Q: The target is an ANR family transcriptional regulator from Haemophilus parahaemolyticus, possibly one domain of it: MQPLKNFTTLLESPEAYNARVRAVHLEKMAAREEKDKPRRHKLYTEAAELWEKAKALKQCADLMAYCERRKAYCLSTAALASK

The starting antibody Fv, with heavy (HC) and light (LC) chains each numbered sequentially, is: VH: QVQLQQSDAELVKPGASVKISCKASGYSITFFDIHWVKQKPEQGLEWIGYIYPFDGDTKYNEKFKGKATLTADKSSSTAYMQLNSLTSEDSAVYFCKMDSFGYWGQGTTLTVSS VL: DIVMTQSQKFMSTSLGNRVSVTCKASQNIHPMLAWFQQKPGQSPKTLIYSASKRYSGVPDRFTGSGSGTDFTLTINNVQSEDLAEYFCQQEIQYPWTFGGGTKLEIK

This is the structural model for those sequences.
Amino acid sequence: MQPLKNFTTLLESPEAYNARVRAVHLEKMAAREEKDKPRRHKLYTEAAELWEKAKALKQCADLMAYCERRKAYCLSTAALASK
Amino acid sequence: QVQLQQSDAELVKPGASVKISCKASGYSITFFDIHWVKQKPEQGLEWIGYIYPFDGDTKYNEKFKGKATLTADKSSSTAYMQLNSLTSEDSAVYFCKMDSFGYWGQGTTLTVSS
Amino acid sequence: DIVMTQSQKFMSTSLGNRVSVTCKASQNIHPMLAWFQQKPGQSPKTLIYSASKRYSGVPDRFTGSGSGTDFTLTINNVQSEDLAEYFCQQEIQYPWTFGGGTKLEIK
């Protein structure tokens, strides 16, 4: 029996991986949206929702903390965009 | 265990270029941004930029545009930082770090000396 | 750019004491503030993220507090292994910026 090749601190389910990758994509789209503030706000809000989904899929502690930080960032930055 | 292993210390002449590597293990390098940070003993820490190895997206601190170029090779799980037109002001320890996580590379000391 | 200021460059204390390291941001960054520990010759180690949350494996004698622009790292019951430099970082916007650091000495 071979030991696990990917190290255990960052194991993700396929569903959690997909939510996280999509959240990152939305964050980067939002960061590039300099002119349309309502769209920038919407993109960060949707990214925050995906970060919460990724966190809720019961990942390891480091990944849960990371998802929580990204959600907080997205919500904070969305609030700034609406001003 | 997540690990970022950086290339060895470099001693180079002014005007040269150097390419520092950061090899990720314990996760797929495509999962997260790799950030680069410069540390000089009496000037503290400066953020250089990031690369997202998934698609090659980069962002640079304006202070380092033209100085630093960030690349990644997904197949070797390695991120790179090239520093151009080196001067003594570029002498520092350079770290890669995995996004906002607590995983830092061990640092690469660059000495630019004639 | 957001300027992060640690007004105390050096602090001395005794084992078992409580010490507080302060960090001020030039604008509201809450909650996107992290604290790092760096021992001589080593890479930085994350202690606190999101202003007040301890990173995995960090002893609970390290606590982060503050909001808006004013943040504090408190070390209770200082141990000899806490001899290090401590600095803050904002993560609300690029470029990420760091405080100048506070070196803690143990008498």

A: Every structure here, and every gain, loss or lack of change, is a computational estimate rather than a measurement.

Q: The first step puts asparagine in place of HC Tyr50, a CDR-H2 residue that grazes target Lys28. Would you expect this to help the binder engage the target?

A: No, predicted engagement seems unaffected. Asparagine makes no steady contact, while HC Ser100 picks up packing on target Tyr66 and HC Tyr103 on target Asp62. The tyrosine's glancing touch probably contributes little. The starting design remains the reference.

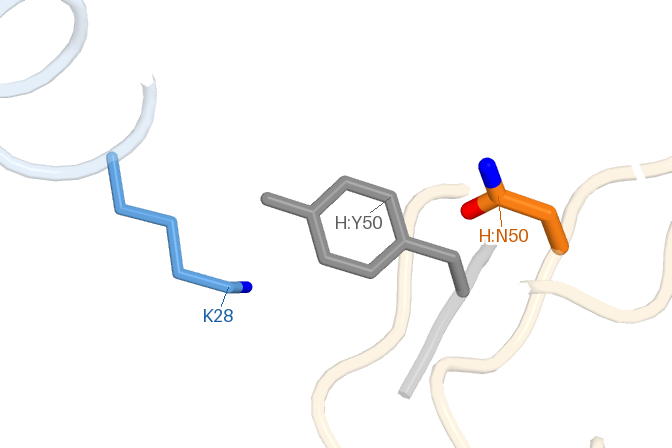
Asparagine in place of HC Tyr50 near target Lys28, with the old side chain gray, the new one orange and target residues blue. In every panel, a dashed line is a polar contact in that particular model; the description keeps to bonds found in a majority of the models.

Q: LC Met32, in CDR-L1, packs against target Ala72 and Tyr73. With glutamate in its place, is the binder expected to keep, gain or lose binding?

A: It is likely to lose a great deal, and the replacement is dropped. No reliable pose emerges, so the reason is an inference: a charged carboxylate is a poor partner for a methyl group and an aromatic ring.

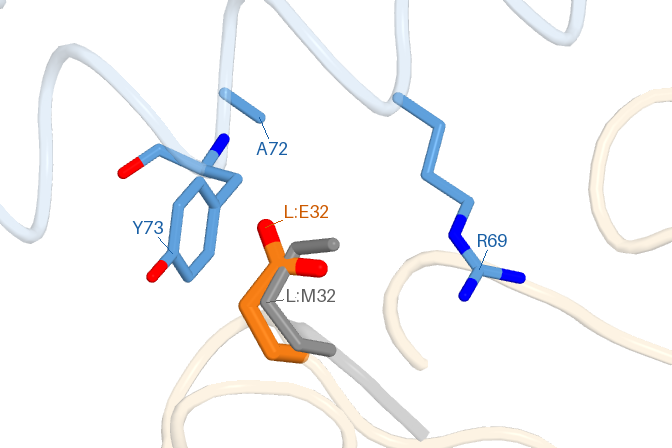
Glutamate in place of LC Met32, with target Arg69, Ala72 and Tyr73.

Q: HC Tyr52, in CDR-H2, rests on target Val24 and Lys28. Is predicted binding lower or higher with valine there?

A: Lower, so the tyrosine stays. Valine makes no steady contact, probably because it is too short, and the pose shifts. HC Asp99 gains salt bridges to target Arg69 and Arg70, but HC Val2, Tyr27 and Met98 all lose their packing on target Leu10.

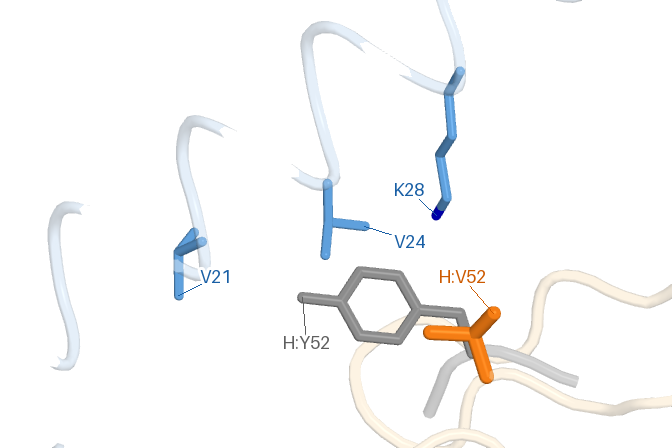
Valine in place of HC Tyr52, with target Val21, Val24 and Lys28.

Q: LC Lys53, in CDR-L2, packs on target Glu68 and forms a salt bridge with it. Would you expect threonine in its place to help?

A: No, modelled engagement is about the same, and the reference is unchanged. Threonine has no steady contact with the target. The lost bridge may be worth little because water competes for exposed charges.

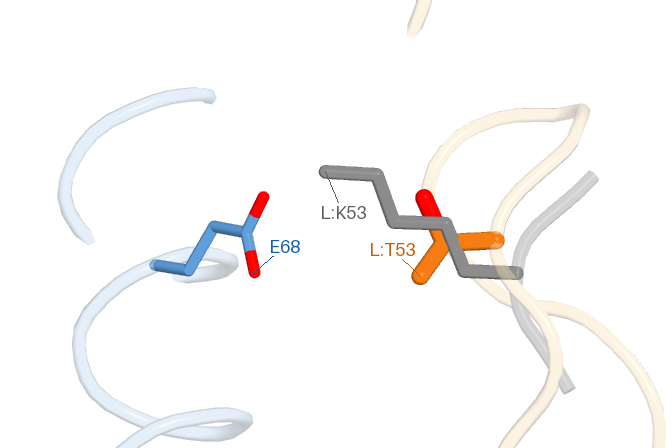
Threonine in place of LC Lys53, with target Glu68.

Q: HC Ser100, in CDR-H3, makes a backbone hydrogen bond to target Arg69. Should a variant with lysine there keep, gain or lose binding?

A: It is predicted to gain, and it becomes the reference. Lysine retains the backbone bond and packs on target Tyr66, Arg69 and Arg70. Elsewhere, HC Asp99 gains a salt bridge to target Arg70, and LC Tyr49 and Ser56 hydrogen-bond to target Glu68 and Asp62, respectively. Lysine's long hydrocarbon stem plausibly adds enough packing to outweigh placing a positive charge near arginines.

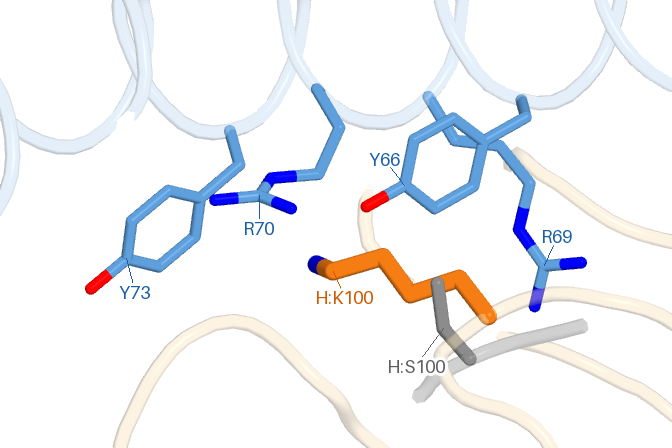
Lysine in place of HC Ser100, with target Tyr66, Arg69, Arg70 and Tyr73.

Q: Back at LC Met32, which lies against target Ala72 and Tyr73, is computed binding lower or higher with tryptophan in its place?

A: Much lower, so methionine stays. Tryptophan packs on target Tyr73, Ser76, Thr77 and Leu80, but the pose moves. Despite some new contacts elsewhere, HC Phe31 and Phe32 lose their hold on target Arg20, and HC Val2 leaves target Leu10. Together with glutamate, this suggests a site suited to a flexible, nonpolar side chain of moderate size.

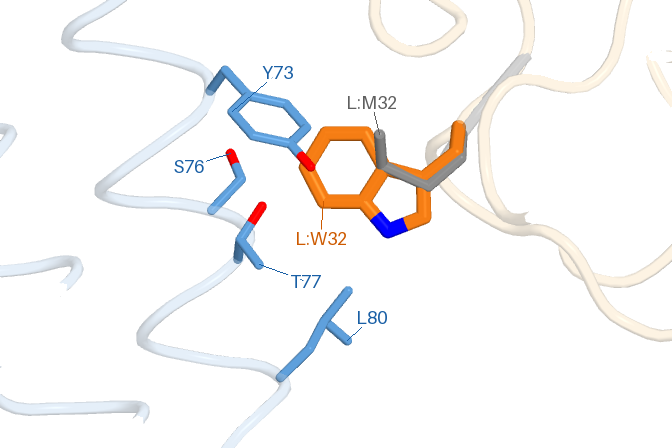
Tryptophan in place of LC Met32, with target Tyr73, Ser76, Thr77 and Leu80 and the old binder overlaid on the new pose.

Q: HC Phe101, in CDR-H3, touches target Leu10, Asp62, Leu63 and Tyr66. Would you expect leucine in its place to help engagement?

A: Yes, it should help, and this variant is the new reference. Leucine itself packs only on target Tyr66. HC Phe31 trades target Arg20 for Val21 and His25, HC Asp33 gains a salt bridge to target Lys28, and HC Phe32 loses target Leu63. The smaller side chain may let neighboring loops settle differently, though its own contacts do not explain the gain.

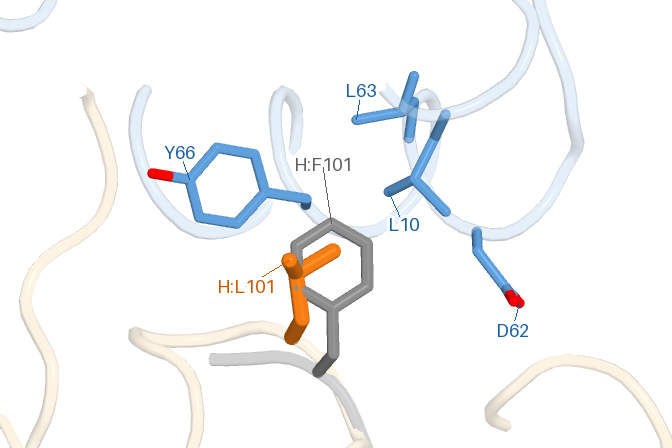
Leucine in place of HC Phe101, with target Leu10, Asp62, Leu63 and Tyr66.

Q: HC Asp99, also in CDR-H3, packs on and hydrogen-bonds to target Tyr66, and forms a salt bridge with target Arg70. Is glutamate in its place expected to keep, gain or lose binding?

A: It is likely to lose heavily, and is not kept. Glutamate preserves the packing and the salt bridge, but the hydrogen bond to Tyr66 disappears. One extra methylene seems to misplace the carboxylate, so charge alone is apparently not enough.

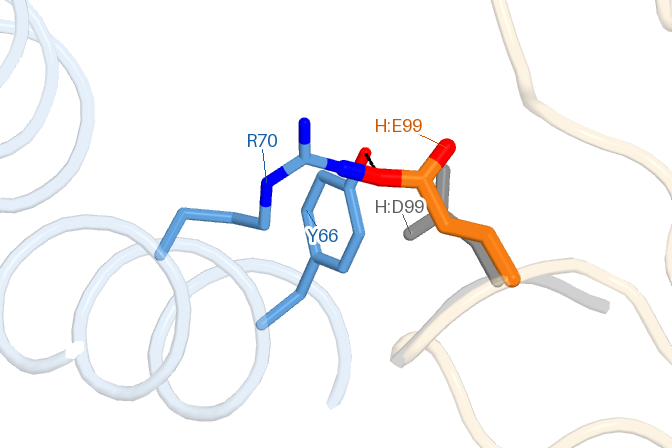
Glutamate in place of HC Asp99, with target Tyr66 and Arg70.

Q: HC Phe32, in CDR-H1, lies against target Arg20 and Tyr66. Is predicted binding lower or higher with tryptophan there?

A: Lower, and the reference stands. Tryptophan keeps both partners and adds target Leu63. HC Phe31 also regains its backbone bond to target Arg20, and HC Asp57 forms a salt bridge with target Lys28. These contacts do not account for the decline, although the larger ring may fit less comfortably.

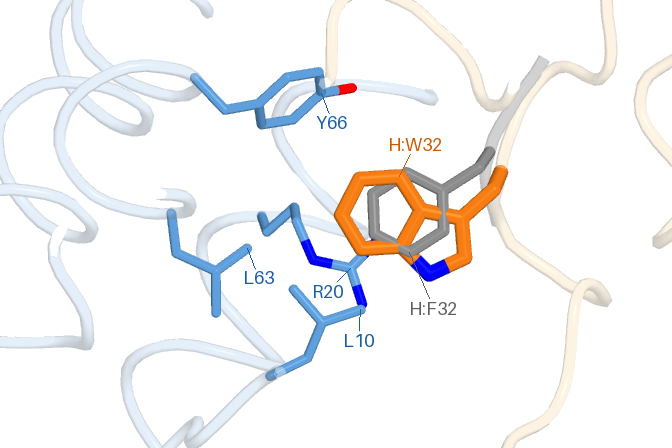
Tryptophan in place of HC Phe32, with target Leu10, Arg20, Leu63 and Tyr66.

Q: Would you expect serine in place of HC Asp99, the partner of target Tyr66 and Arg70, to help engagement?

A: No, it should hinder it severely, so aspartate stays. The prediction settles on no trustworthy pose. Serine is shorter and uncharged, and presumably cannot serve both partners as aspartate does.

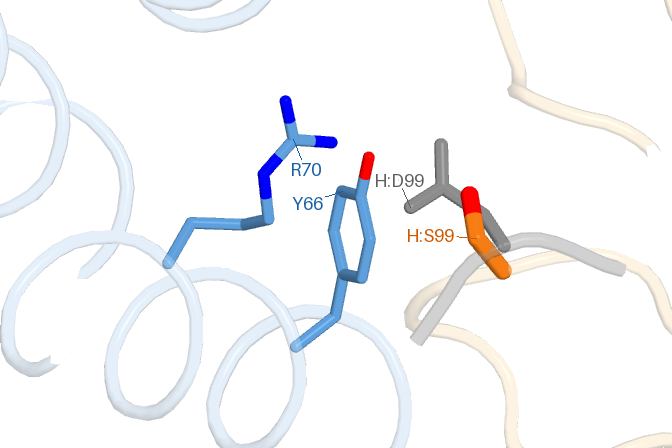
Serine in place of HC Asp99, laid onto the reference pose with target Tyr66 and Arg70.

Q: LC Tyr49, a framework residue, packs on target Ala65, Glu68 and Arg69. With arginine in its place, should the binder keep, gain or lose binding?

A: A large loss is predicted, with no dependable pose, and the replacement is discarded. Arginine could in principle pair with Glu68, but it probably sacrifices the ring's flat packing and brings a positive charge close to Arg69.

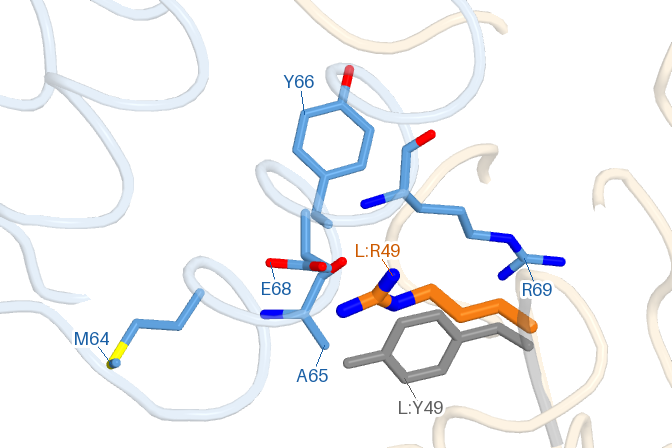
Arginine in place of LC Tyr49, laid onto the reference pose with target Met64, Ala65, Tyr66, Glu68 and Arg69.

Q: HC Tyr103, in CDR-H3, packs on target Leu10 and Asp62 and hydrogen-bonds to the latter. Is modelled binding lower or higher with histidine there?

A: Lower, so tyrosine is retained. Histidine only brushes Asp62, without the hydrogen bond or the Leu10 packing. The site appears to need tyrosine's longer reach, with its hydroxyl at the tip.

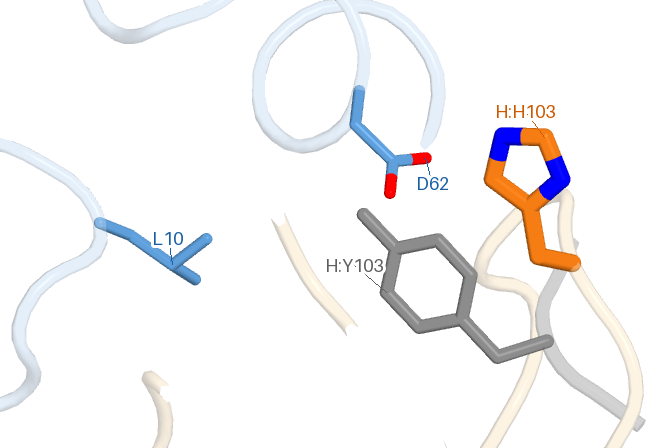
Histidine in place of HC Tyr103, with target Leu10 and Asp62.

Q: HC Gly102, in CDR-H3, has no steady contact with the target. Would you expect aspartate in its place to help?

A: Yes, it should help, and the variant becomes the reference. Aspartate forms a salt bridge with target Arg69, and neighboring HC Leu101 now packs on target Asp62 and Leu63. The acid probably offsets the positive charge gathered around Arg69, and replacing a flexible glycine may also steady the loop.

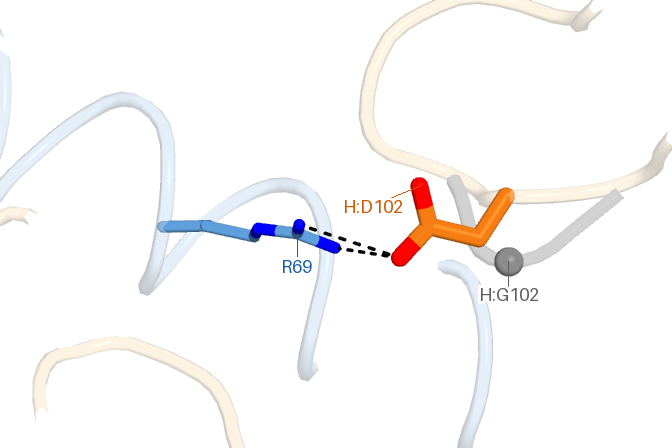
Aspartate in place of HC Gly102, with target Arg69 and the old binder overlaid on the new pose.

Q: LC Tyr55, in CDR-L2, lightly touches target Asp62 and Arg69. Is threonine in its place expected to keep, gain or lose binding?

A: It is likely to keep it, so the reference does not change. Threonine makes no steady contact, and HC Leu101 slips off target Leu63. The tyrosine seems peripheral to the interface.

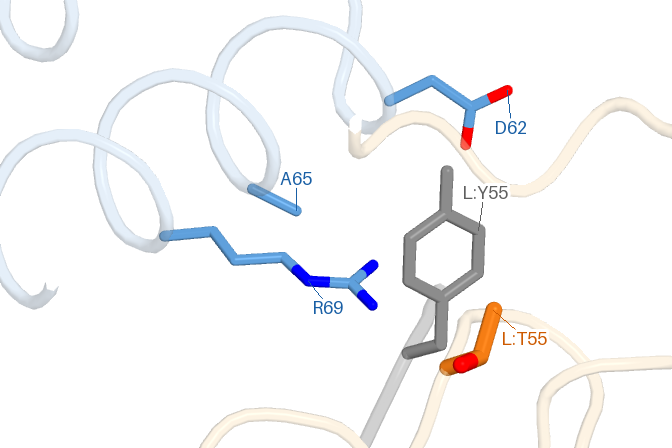
Threonine in place of LC Tyr55, with target Asp62, Ala65 and Arg69.

Q: HC Gly26, in CDR-H1, skims Thr8 and Thr9 in a target loop. Is predicted binding lower or higher with histidine there?

A: Neither; it is essentially the same, and glycine stays. Histidine finds no lasting partner, and HC Leu101 again loses target Leu63. The added ring probably has little to grip at this edge.

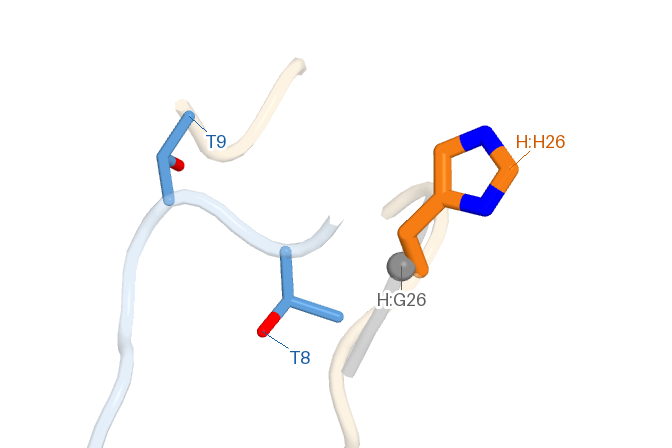
Histidine in place of HC Gly26, with target Thr8 and Thr9.

Q: Would you expect phenylalanine in place of HC Asp99, which bonds to target Tyr66 and Arg70, to help engagement?

A: No, it should hinder it greatly, and it is not adopted. No credible pose is found. A phenyl ring can form neither the hydrogen bond nor the salt bridge, and all three alternatives suggest that both aspartate's length and its charge matter.

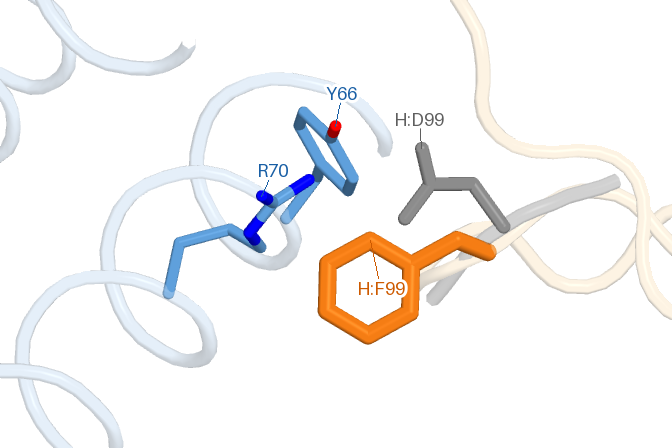
Phenylalanine in place of HC Asp99, laid onto the reference pose with target Tyr66 and Arg70.

Q: Which design comes out best overall?

A: The one carrying lysine in place of HC Ser100, leucine in place of HC Phe101 and aspartate in place of HC Gly102. It is predicted to bind far better than the start, with a confidently modelled interface. Its sequence is: VH: QVQLQQSDAELVKPGASVKISCKASGYSITFFDIHWVKQKPEQGLEWIGYIYPFDGDTKYNEKFKGKATLTADKSSSTAYMQLNSLTSEDSAVYFCKMDKLDYWGQGTTLTVSS VL: DIVMTQSQKFMSTSLGNRVSVTCKASQNIHPMLAWFQQKPGQSPKTLIYSASKRYSGVPDRFTGSGSGTDFTLTINNVQSEDLAEYFCQQEIQYPWTFGGGTKLEIK

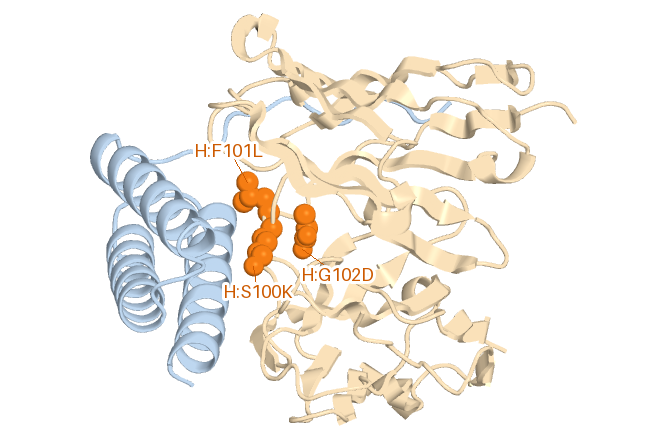
The whole final complex, with the target pale blue, the binder pale orange and the side chains that differ from the start as orange spheres.

Q: What does this target want from a binder?

A: The predictions favor a CDR-H3 fitted to the helical surface around target Tyr66, Arg69 and Arg70. That means aspartate at HC 99 to link Tyr66 and Arg70, a long lysine at HC 100 to pack along all three, leucine over phenylalanine at HC 101, and an acid at HC 102 for Arg69. Tyrosine at HC 103 reaches target Asp62 and Leu10.

Around that core, they favor HC Phe32 against target Arg20 and Tyr66, HC Tyr52 on target Val24 and Lys28, LC Tyr49 on target Ala65, Glu68 and Arg69, and LC Met32 on target Ala72 and Tyr73. HC 26 and 50 and LC 53 and 55 each tolerate the replacement tried, with no predicted gain.

The predictions argue against altering HC Asp99, even to glutamate, shortening HC Tyr52 or Tyr103, putting a charge at LC 32 or 49, or placing tryptophan at position 32 of either chain.